# Fitting a nanobody to the loops of a 2OG-Fe(II) oxygenase

The site on this Pseudomonadota 2OG-Fe(II) oxygenase posed a mixed chemical problem. A short strand ran into loops where aromatic rings and prolines lay among polar groups and acidic side chains. A binder had to cover the greasy surfaces while compensating any polar group it cut off from water.

Target sequence: MPRADGGAPLSLDAERLAQADDDLLNLVVMNLFRPGTINLQKYFADSGAYPYWHCELHPSPEDQGESLHRVVLWTIYLNDKFREGETEFLYQRRKIVPKTGSLLIAPTAFTHTHRGNMPKGGDKYIATSWVLFRRRAAAG

Starting nanobody: QVQLQESGGGLVQAGGSLRLSCAASGNFSVSNGMGWYRQAPGKEREFVAAIEPGGITHYADSVKGRFTISRDNAKNTVYLQMNSLKPEDTAVYYCASAHGQYWGQGTQVTVSS

Backbone model:
């Protein structure tokens, strides 16, 4: 029901929110974000690791600011016939034990600093990538 | 086939400097990410430094501020500049590809007191 007297904008807010759901979906999915290239990675038993604490969102000198657009990290563990090989989060004090087919989703910022522990007794396989912001020049 | 060849090791006095090189050959580019590791006698291999595909670098706390990893993509070579060396830096130094698929044979660094 329209309000003729300019009172509280509750019904206007509801109509704007309903329209904003469609606009937000377009903005968030189609116009704001892009998928990264999916990387398939093998970590050799008893030697392969990502042993240093890092995050995905950082300035990199060689990528023209690409890594500053990383929003979400995701990893699918493709096998689990090994010991250890956890994805370890520093500030969460968690070790994510790989299980075949499980999906890890994490923010890319320094708050989710992590490392990849060495798999023991078996090779570790993952599929991993990001969701990124579209670059302003590419989106404009 | 991929080969990684370290060079530049040797004997140096404490406080001195060395520069290690790791030349990659075969169907592999150092732009895919590289790392340096070291192993002292009787100890486990430990992480020293890494450089990611985008060029960001990482260091173990024990070497931060003293060691610098760099690479020359055109020469397919990664470097470790080691300054202010300490006897505790004595080890065999290995270069490796990012996920541990390829490893060099190692080069000995000995730092005398």
């Amino acid at each position: 029901m329209p309000r003729a007297d300019g009172g509280a904008p509750l019904s206007l807010d509801a109509e704007r929110l309903a329209q904003a759901d469609d606009d937000l979906l377009n903005l968030v999915v189609m116009n704001l974000f892009r998928p990264g290239t999916i990387n398939l990675q093998k970590y050799f038993a008893d030697s392969g690791a990502y042993p240093y604490w890092h995050c995905e969102l950082h300035p990199s000198p060689e990528d023209q600011g690409e890594s500053l657009h990383r929003v979400v990290l995701w990893t699918i563990y493709l096998n689990d016939k090994f010991r250890e090989g956890e994805t370890e989060f520093l500030y969460q004090r968690r070790k994510i034990v790989p299980k075949t087919g499980s999906l890890l989703i994490a923010p890319t910022a320094f708050t989710h600093t992590h490392r990849g522990n060495m798999p023991k007794g078996g090779d570790k396989y993952i599929a991993t990538s990001w969701v990124l912001f579209r670059r302003r020049a590419a989106a404009g | 086939q991929v080969q990684l060849q370290e060079s530049g090791g040797g004997l140096v006095q404490a406080g001195g400097s060395l520069r290690l090189s790791c030349a990659a050959s075969g169907n592999f580019s150092v732009s895919n990410g590289m790392g340096w590791y070291r192993q002292a006698p009787g100890k486990e291999r430990e992480f020293v430094a890494a450089i990611e595909p985008g060029g960001i670098t990482h260091y173990a706390d024990s070497v931060k501020g003293r060691f610098t990893i760099s690479r020359d993509n055109a020469k397919n070579t990664v470097y470790l500049q080691m300054n202010s060396l300490k006897p505790e830096d004595t080890a065999v130094y290995y270069c490796a590809s990012a996920h541990g698929q390829y490893w060099g044979q190692g080069t000995q660094v000995t730092v005398s007191s």

All structures and outcomes here were computed, and none was measured in an experiment. Residues are numbered sequentially along each chain, without an antibody numbering scheme.

## Round 1: I56Y and Q101N

The binder's Ile56, in CDR2, rested against target His58, while Gln101, in CDR3, lay against target Phe44. With both replaced, the design ranked far higher and became the running best.

Tyr56 covered target His58 and Pro59. Asn101 hydrogen-bonded to the backbone of target Lys42 and Phe44 and touched Tyr43 and Phe44. A broader ring and a shorter amide plausibly fitted better, though their contributions could not be separated.

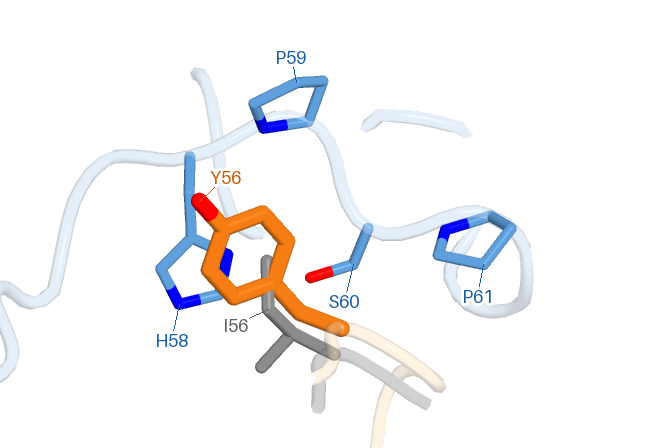
I56Y beside target His58, Pro59 and Ser60, with the old side chain gray, the new one orange and target residues blue. The close-ups each come from a single predicted structure, whose polar contacts are dashed; the text counts only contacts that most of the models share.

## Round 2: H58Y

The binder's own His58, in CDR2, contacted target Tyr52 and His54. Tyrosine ranked better there and was carried forward.

It kept both contacts and added a hydrogen bond to the backbone of target Cys55. The longer reach of its hydroxyl probably explained the gain. Nearby, binder Glu52 exchanged a hydrogen bond to target His58 for one to target Tyr52.

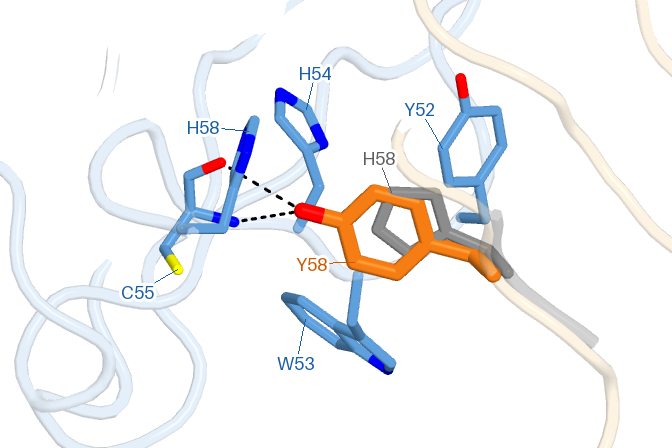
H58Y with target Tyr52, His54 and Cys55.

## Round 3: G55A and Y58K

Binder Gly55, in CDR2, only grazed target Pro61 and Glu62, whereas Tyr58 held the ring contacts and hydrogen bond just described. Predicted affinity fell sharply, and the pair was discarded.

The variant could not be placed reliably on the target. Lysine may have been a poor substitute for the ring, or alanine may have strained a turn that needed glycine.

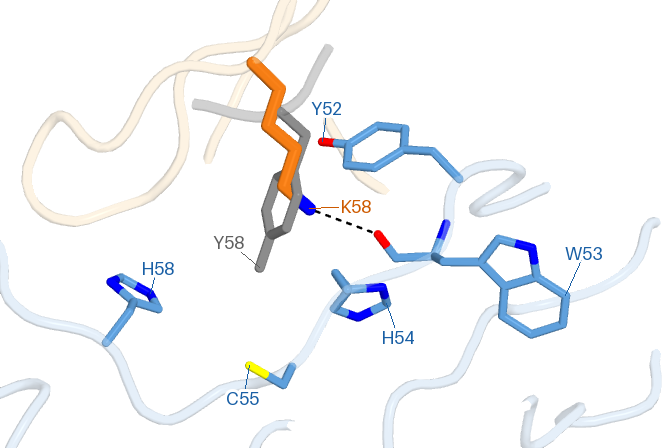
Y58K with target Tyr52, His54 and Cys55.

## Round 4: F28I and G100T

Binder Phe28, in CDR1, had no lasting contact with the target. Gly100, in CDR3, bonded to target Ser47 through its backbone. This pair ranked higher, giving a new running best.

Ile28 also stayed clear of the target. Thr100 kept the existing bond, added hydrogen bonds to the backbone of target Ser47 and Ala49, and leaned on Pro51. The backbone of binder Asn101 now bonded to Ser47 too. Threonine's hydroxyl and methyl offered the likelier explanation, but neither change was tried alone.

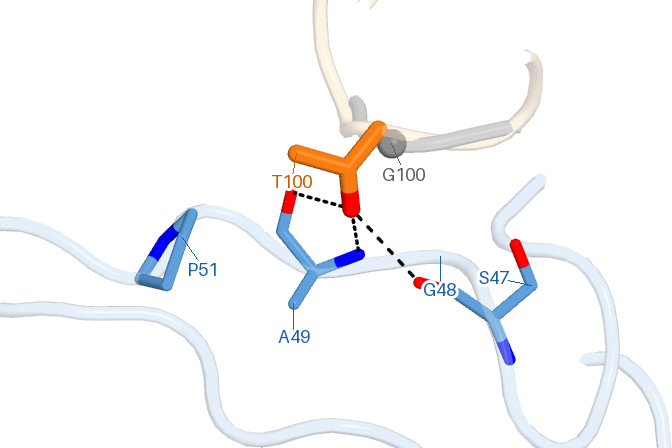
G100T with target Ser47, Ala49 and Pro51.

## Round 5: E52R

Binder Glu52, in CDR2, lay against target Tyr50 and Tyr52 and hydrogen-bonded to both. With arginine, the design ranked much lower, so glutamate stayed.

No dependable binding arrangement emerged. A carboxylate accepts hydrogen bonds from tyrosine hydroxyls, and a longer, positively charged donor presumably could not fill that role.

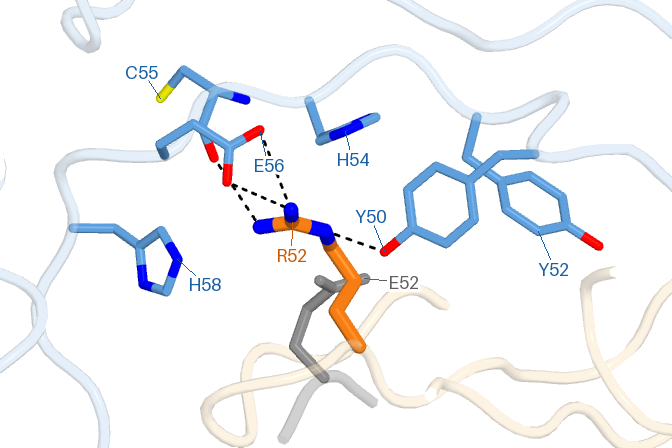
E52R with target Tyr50, Tyr52 and His54.

## Round 6: H99G

Binder His99, in CDR3, touched target Gln41, Tyr43 and Tyr50 and shared a backbone-to-backbone hydrogen bond with Ala49. Removing its side chain left the ranking essentially level, and the running best was unchanged.

Gly99 retained only the backbone bond. The ring's contacts apparently contributed little on balance.

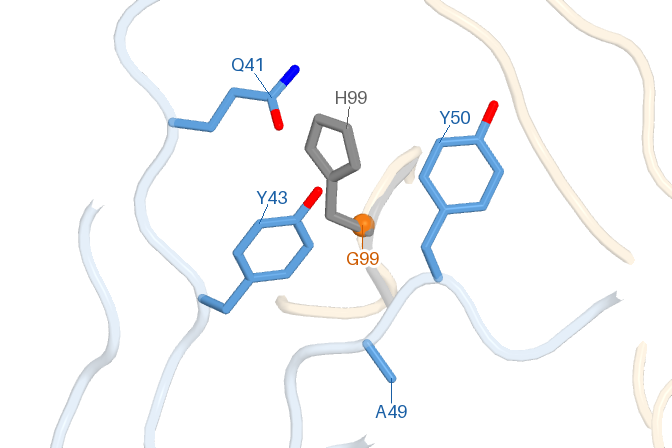
H99G with target Gln41, Tyr43, Ala49 and Tyr50.

## Round 7: T100M

Binder Thr100 bonded to target Ser47 and Ala49 and sat against Pro51. Methionine was expected to hurt binding and was not adopted.

Met100 contacted target Ala49 and Pro51 and kept its own backbone bond to Ser47. However, the hydroxyl's bonds vanished, as did the bond from binder Asn101 to Ser47. Nonpolar contact seemingly did not repay those losses.

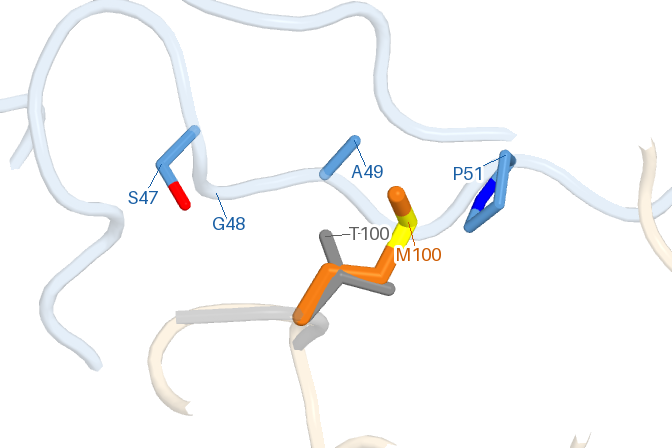
T100M with target Ser47, Ala49 and Pro51.

## Round 8: E52D

This change shortened binder Glu52, the partner of target Tyr50 and Tyr52, by one carbon while preserving its charge. The variant ranked far worse and was set aside.

As with arginine, the model found no convincing placement. Negative charge alone was evidently insufficient, suggesting that the carboxylate needed glutamate's reach.

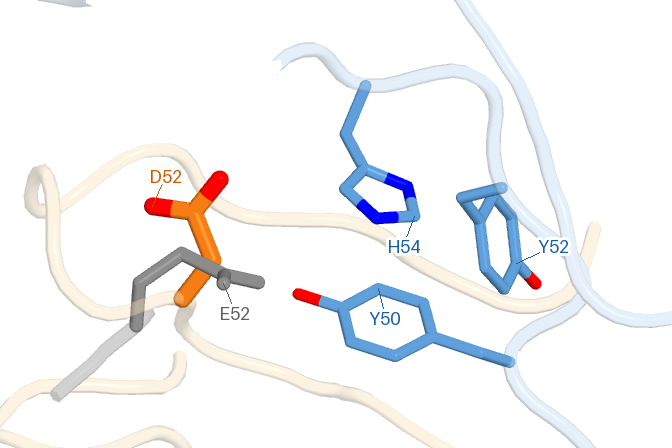
E52D with target Tyr50, Tyr52 and His54.

## Round 9: G54D and Y56W

Binder Gly54, in CDR2, made a backbone-to-backbone hydrogen bond with target Glu62, and Tyr56 covered target His58, Pro59 and Ser60. Predicted affinity scarcely moved, so neither change was kept.

Trp56 covered the same residues. Asp54 preserved the backbone bond, hydrogen-bonded to target Ser60 and formed a salt bridge with target Arg70, but it also crowded the like-charged target Asp63. Repulsion and the cost of shedding water may have cancelled the gains.

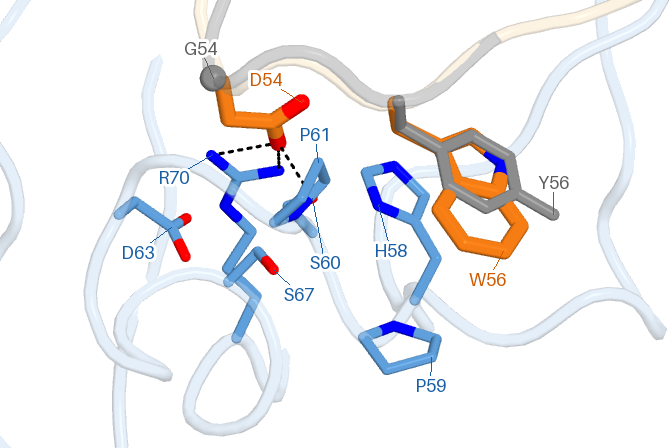
G54D and Y56W with target His58, Pro59, Ser60, Asp63 and Arg70.

## Round 10: T100H

Histidine replaced binder Thr100, which engaged target Ser47, Ala49 and Pro51. The design ranked lower, leaving threonine in place.

His100 kept its backbone bond to target Ser47, bonded to the backbone of Ala49 and touched Ala49 and Pro51. The bond to Ser47's backbone was missing, and binder His99 lost touch with target Tyr50. Taken with methionine, this suggested that the tight loop suited a compact hydroxyl-bearing side chain.

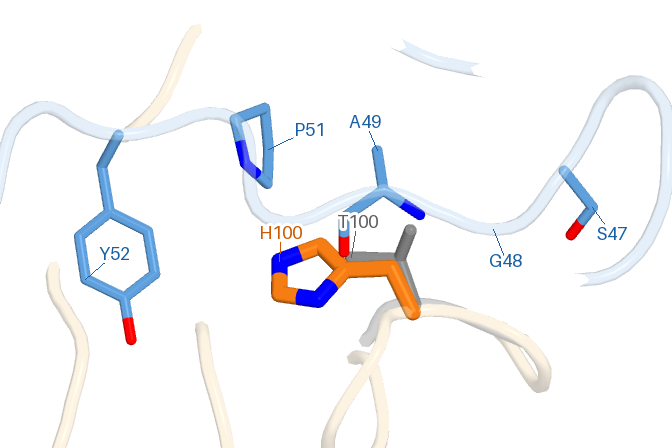
T100H with target Ser47, Ala49 and Pro51.

## Round 11: E52G and N101E

Binder Glu52 held target Tyr50 and Tyr52, while Asn101 bonded to target Lys42, Phe44 and Ser47. Changing both lowered predicted affinity greatly, and the running best stood.

Gly52 made no persistent contact. Glu101 merely rested on target Phe44, which binder Tyr102 no longer touched. Unlike an amide, a carboxylate cannot donate hydrogen bonds to backbone carbonyls. Both sets of lost bonds could have contributed.

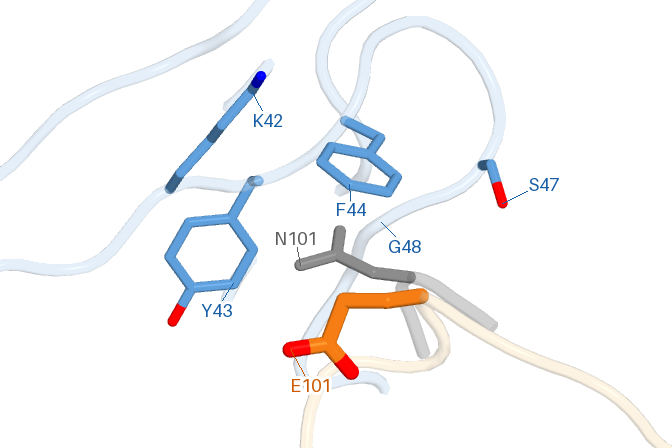
N101E with target Lys42, Phe44 and Ser47.

## Round 12: G55R and Y102G

Binder Gly55 brushed target Pro61 and Glu62, and Tyr102, in CDR3, lay against target Phe44. The resulting design ranked much worse and went no further.

Its position on the target was too uncertain to assign contacts. Adding bulk in the CDR2 turn or removing the aromatic partner of Phe44 could each have been responsible.

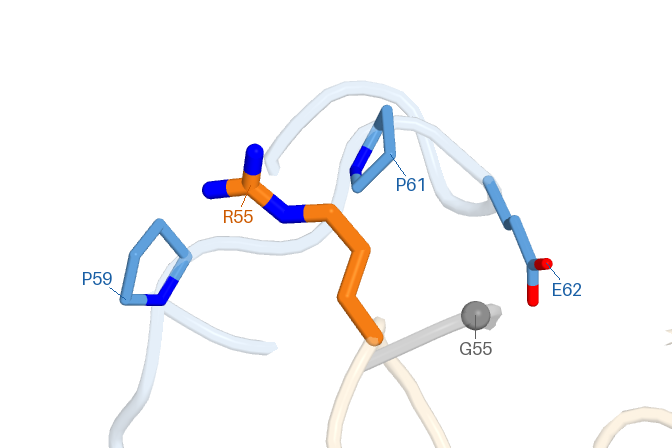
G55R with target Pro59, Pro61 and Glu62.

## Round 13: N101G and Y102D

Binder Asn101 bonded to the backbone of target Lys42 and Phe44, and both it and Tyr102 contacted Phe44. The double change was expected to hurt considerably and was dropped.

Gly101 and Asp102 hardly reached the target, and binder His99 lost contact with target Gln41 and Tyr43. Removing the amide and the ring together probably loosened this edge of the interface.

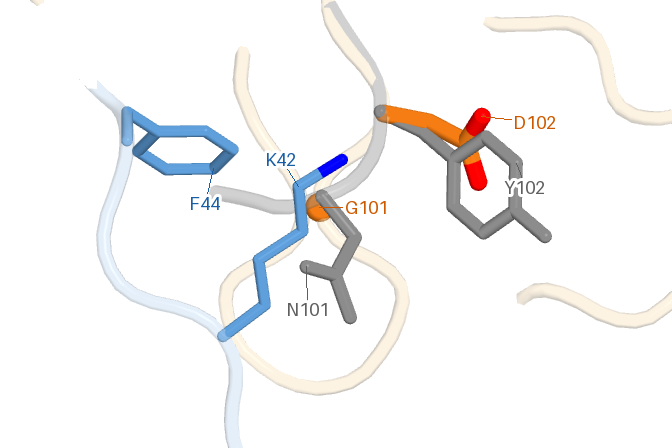
N101G and Y102D with target Lys42 and Phe44, the old binder superposed on the new pose.

## Round 14: Y56W

Binder Tyr56, lying across target His58, Pro59 and Ser60, was now changed alone. Tryptophan ranked about the same, and tyrosine was retained.

Trp56 contacted target His58 and Pro59 but not Ser60. Either ring appeared adequate, which also implied that G54D had made little net difference in round 9.

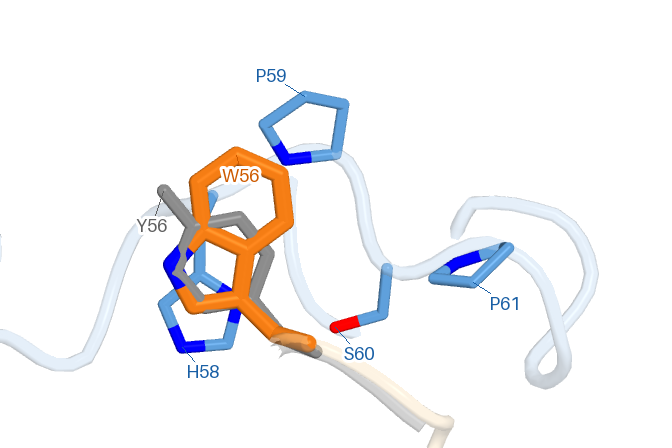
Y56W with target His58, Pro59 and Ser60.

## Round 15: Y56S and Y58I

Binder Tyr56 covered target His58, Pro59 and Ser60, while Tyr58 engaged target Tyr52, His54 and Cys55. Without these rings the design ranked far lower, and both tyrosines stayed.

No trustworthy complex was predicted. Serine and isoleucine probably offered too little flat surface, although the loss could not be divided between them.

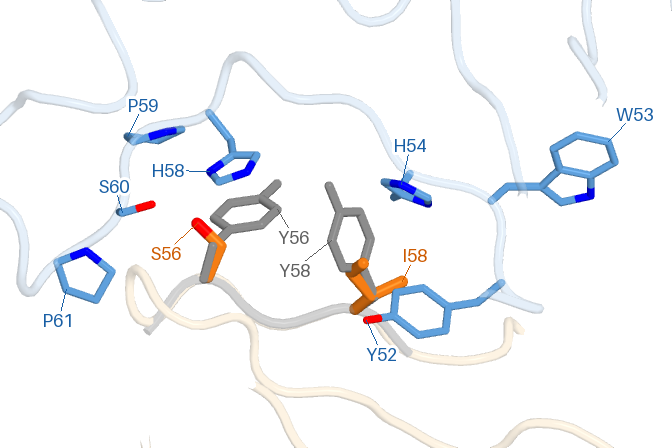
Y56S and Y58I with target Tyr52, His54, His58 and Pro59, the variant superposed on the earlier design's pose.

## What the predictions favored

The best design overall came from round 4 and carried F28I, I56Y, H58Y, G100T and Q101N. It ranked far higher than the start, with a confidently modelled interface.

Final nanobody: QVQLQESGGGLVQAGGSLRLSCAASGNISVSNGMGWYRQAPGKEREFVAAIEPGGYTYYADSVKGRFTISRDNAKNTVYLQMNSLKPEDTAVYYCASAHTNYWGQGTQVTVSS

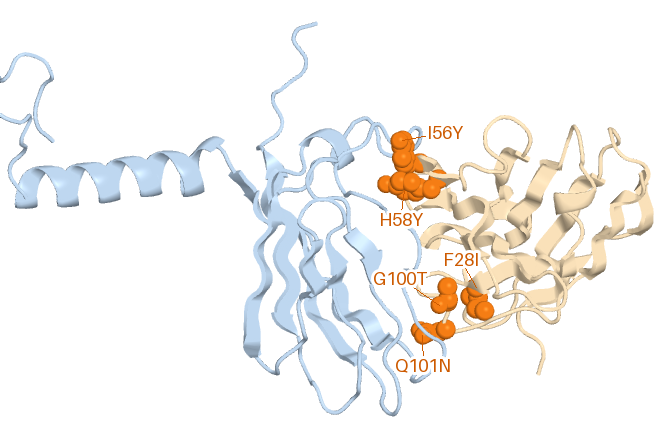
The final complex, with the target pale blue, the binder pale orange and side chains that differ from the start as orange spheres.

In CDR2, the predictions favored glutamate at binder position 52, bonding to two target tyrosines, a large aromatic ring at 56 and tyrosine at 58. In CDR3, they favored compact polar side chains that reached the target's backbone, Thr100 and Asn101, with Tyr102 beside target Phe44. The binder's framework contacts were never varied: Tyr37 on target Pro51, Phe47 on target Tyr52 and Arg71 paired with target Glu62.

Binder positions 54 and 99 tolerated the changes tried, without predicted gain. The clearest things to avoid were shortening or reversing the charge of Glu52 and enlarging Thr100. Replacing Gly55 or Asn101, or removing the rings at 56, 58 or 102, also looked risky, though that evidence came only from paired changes.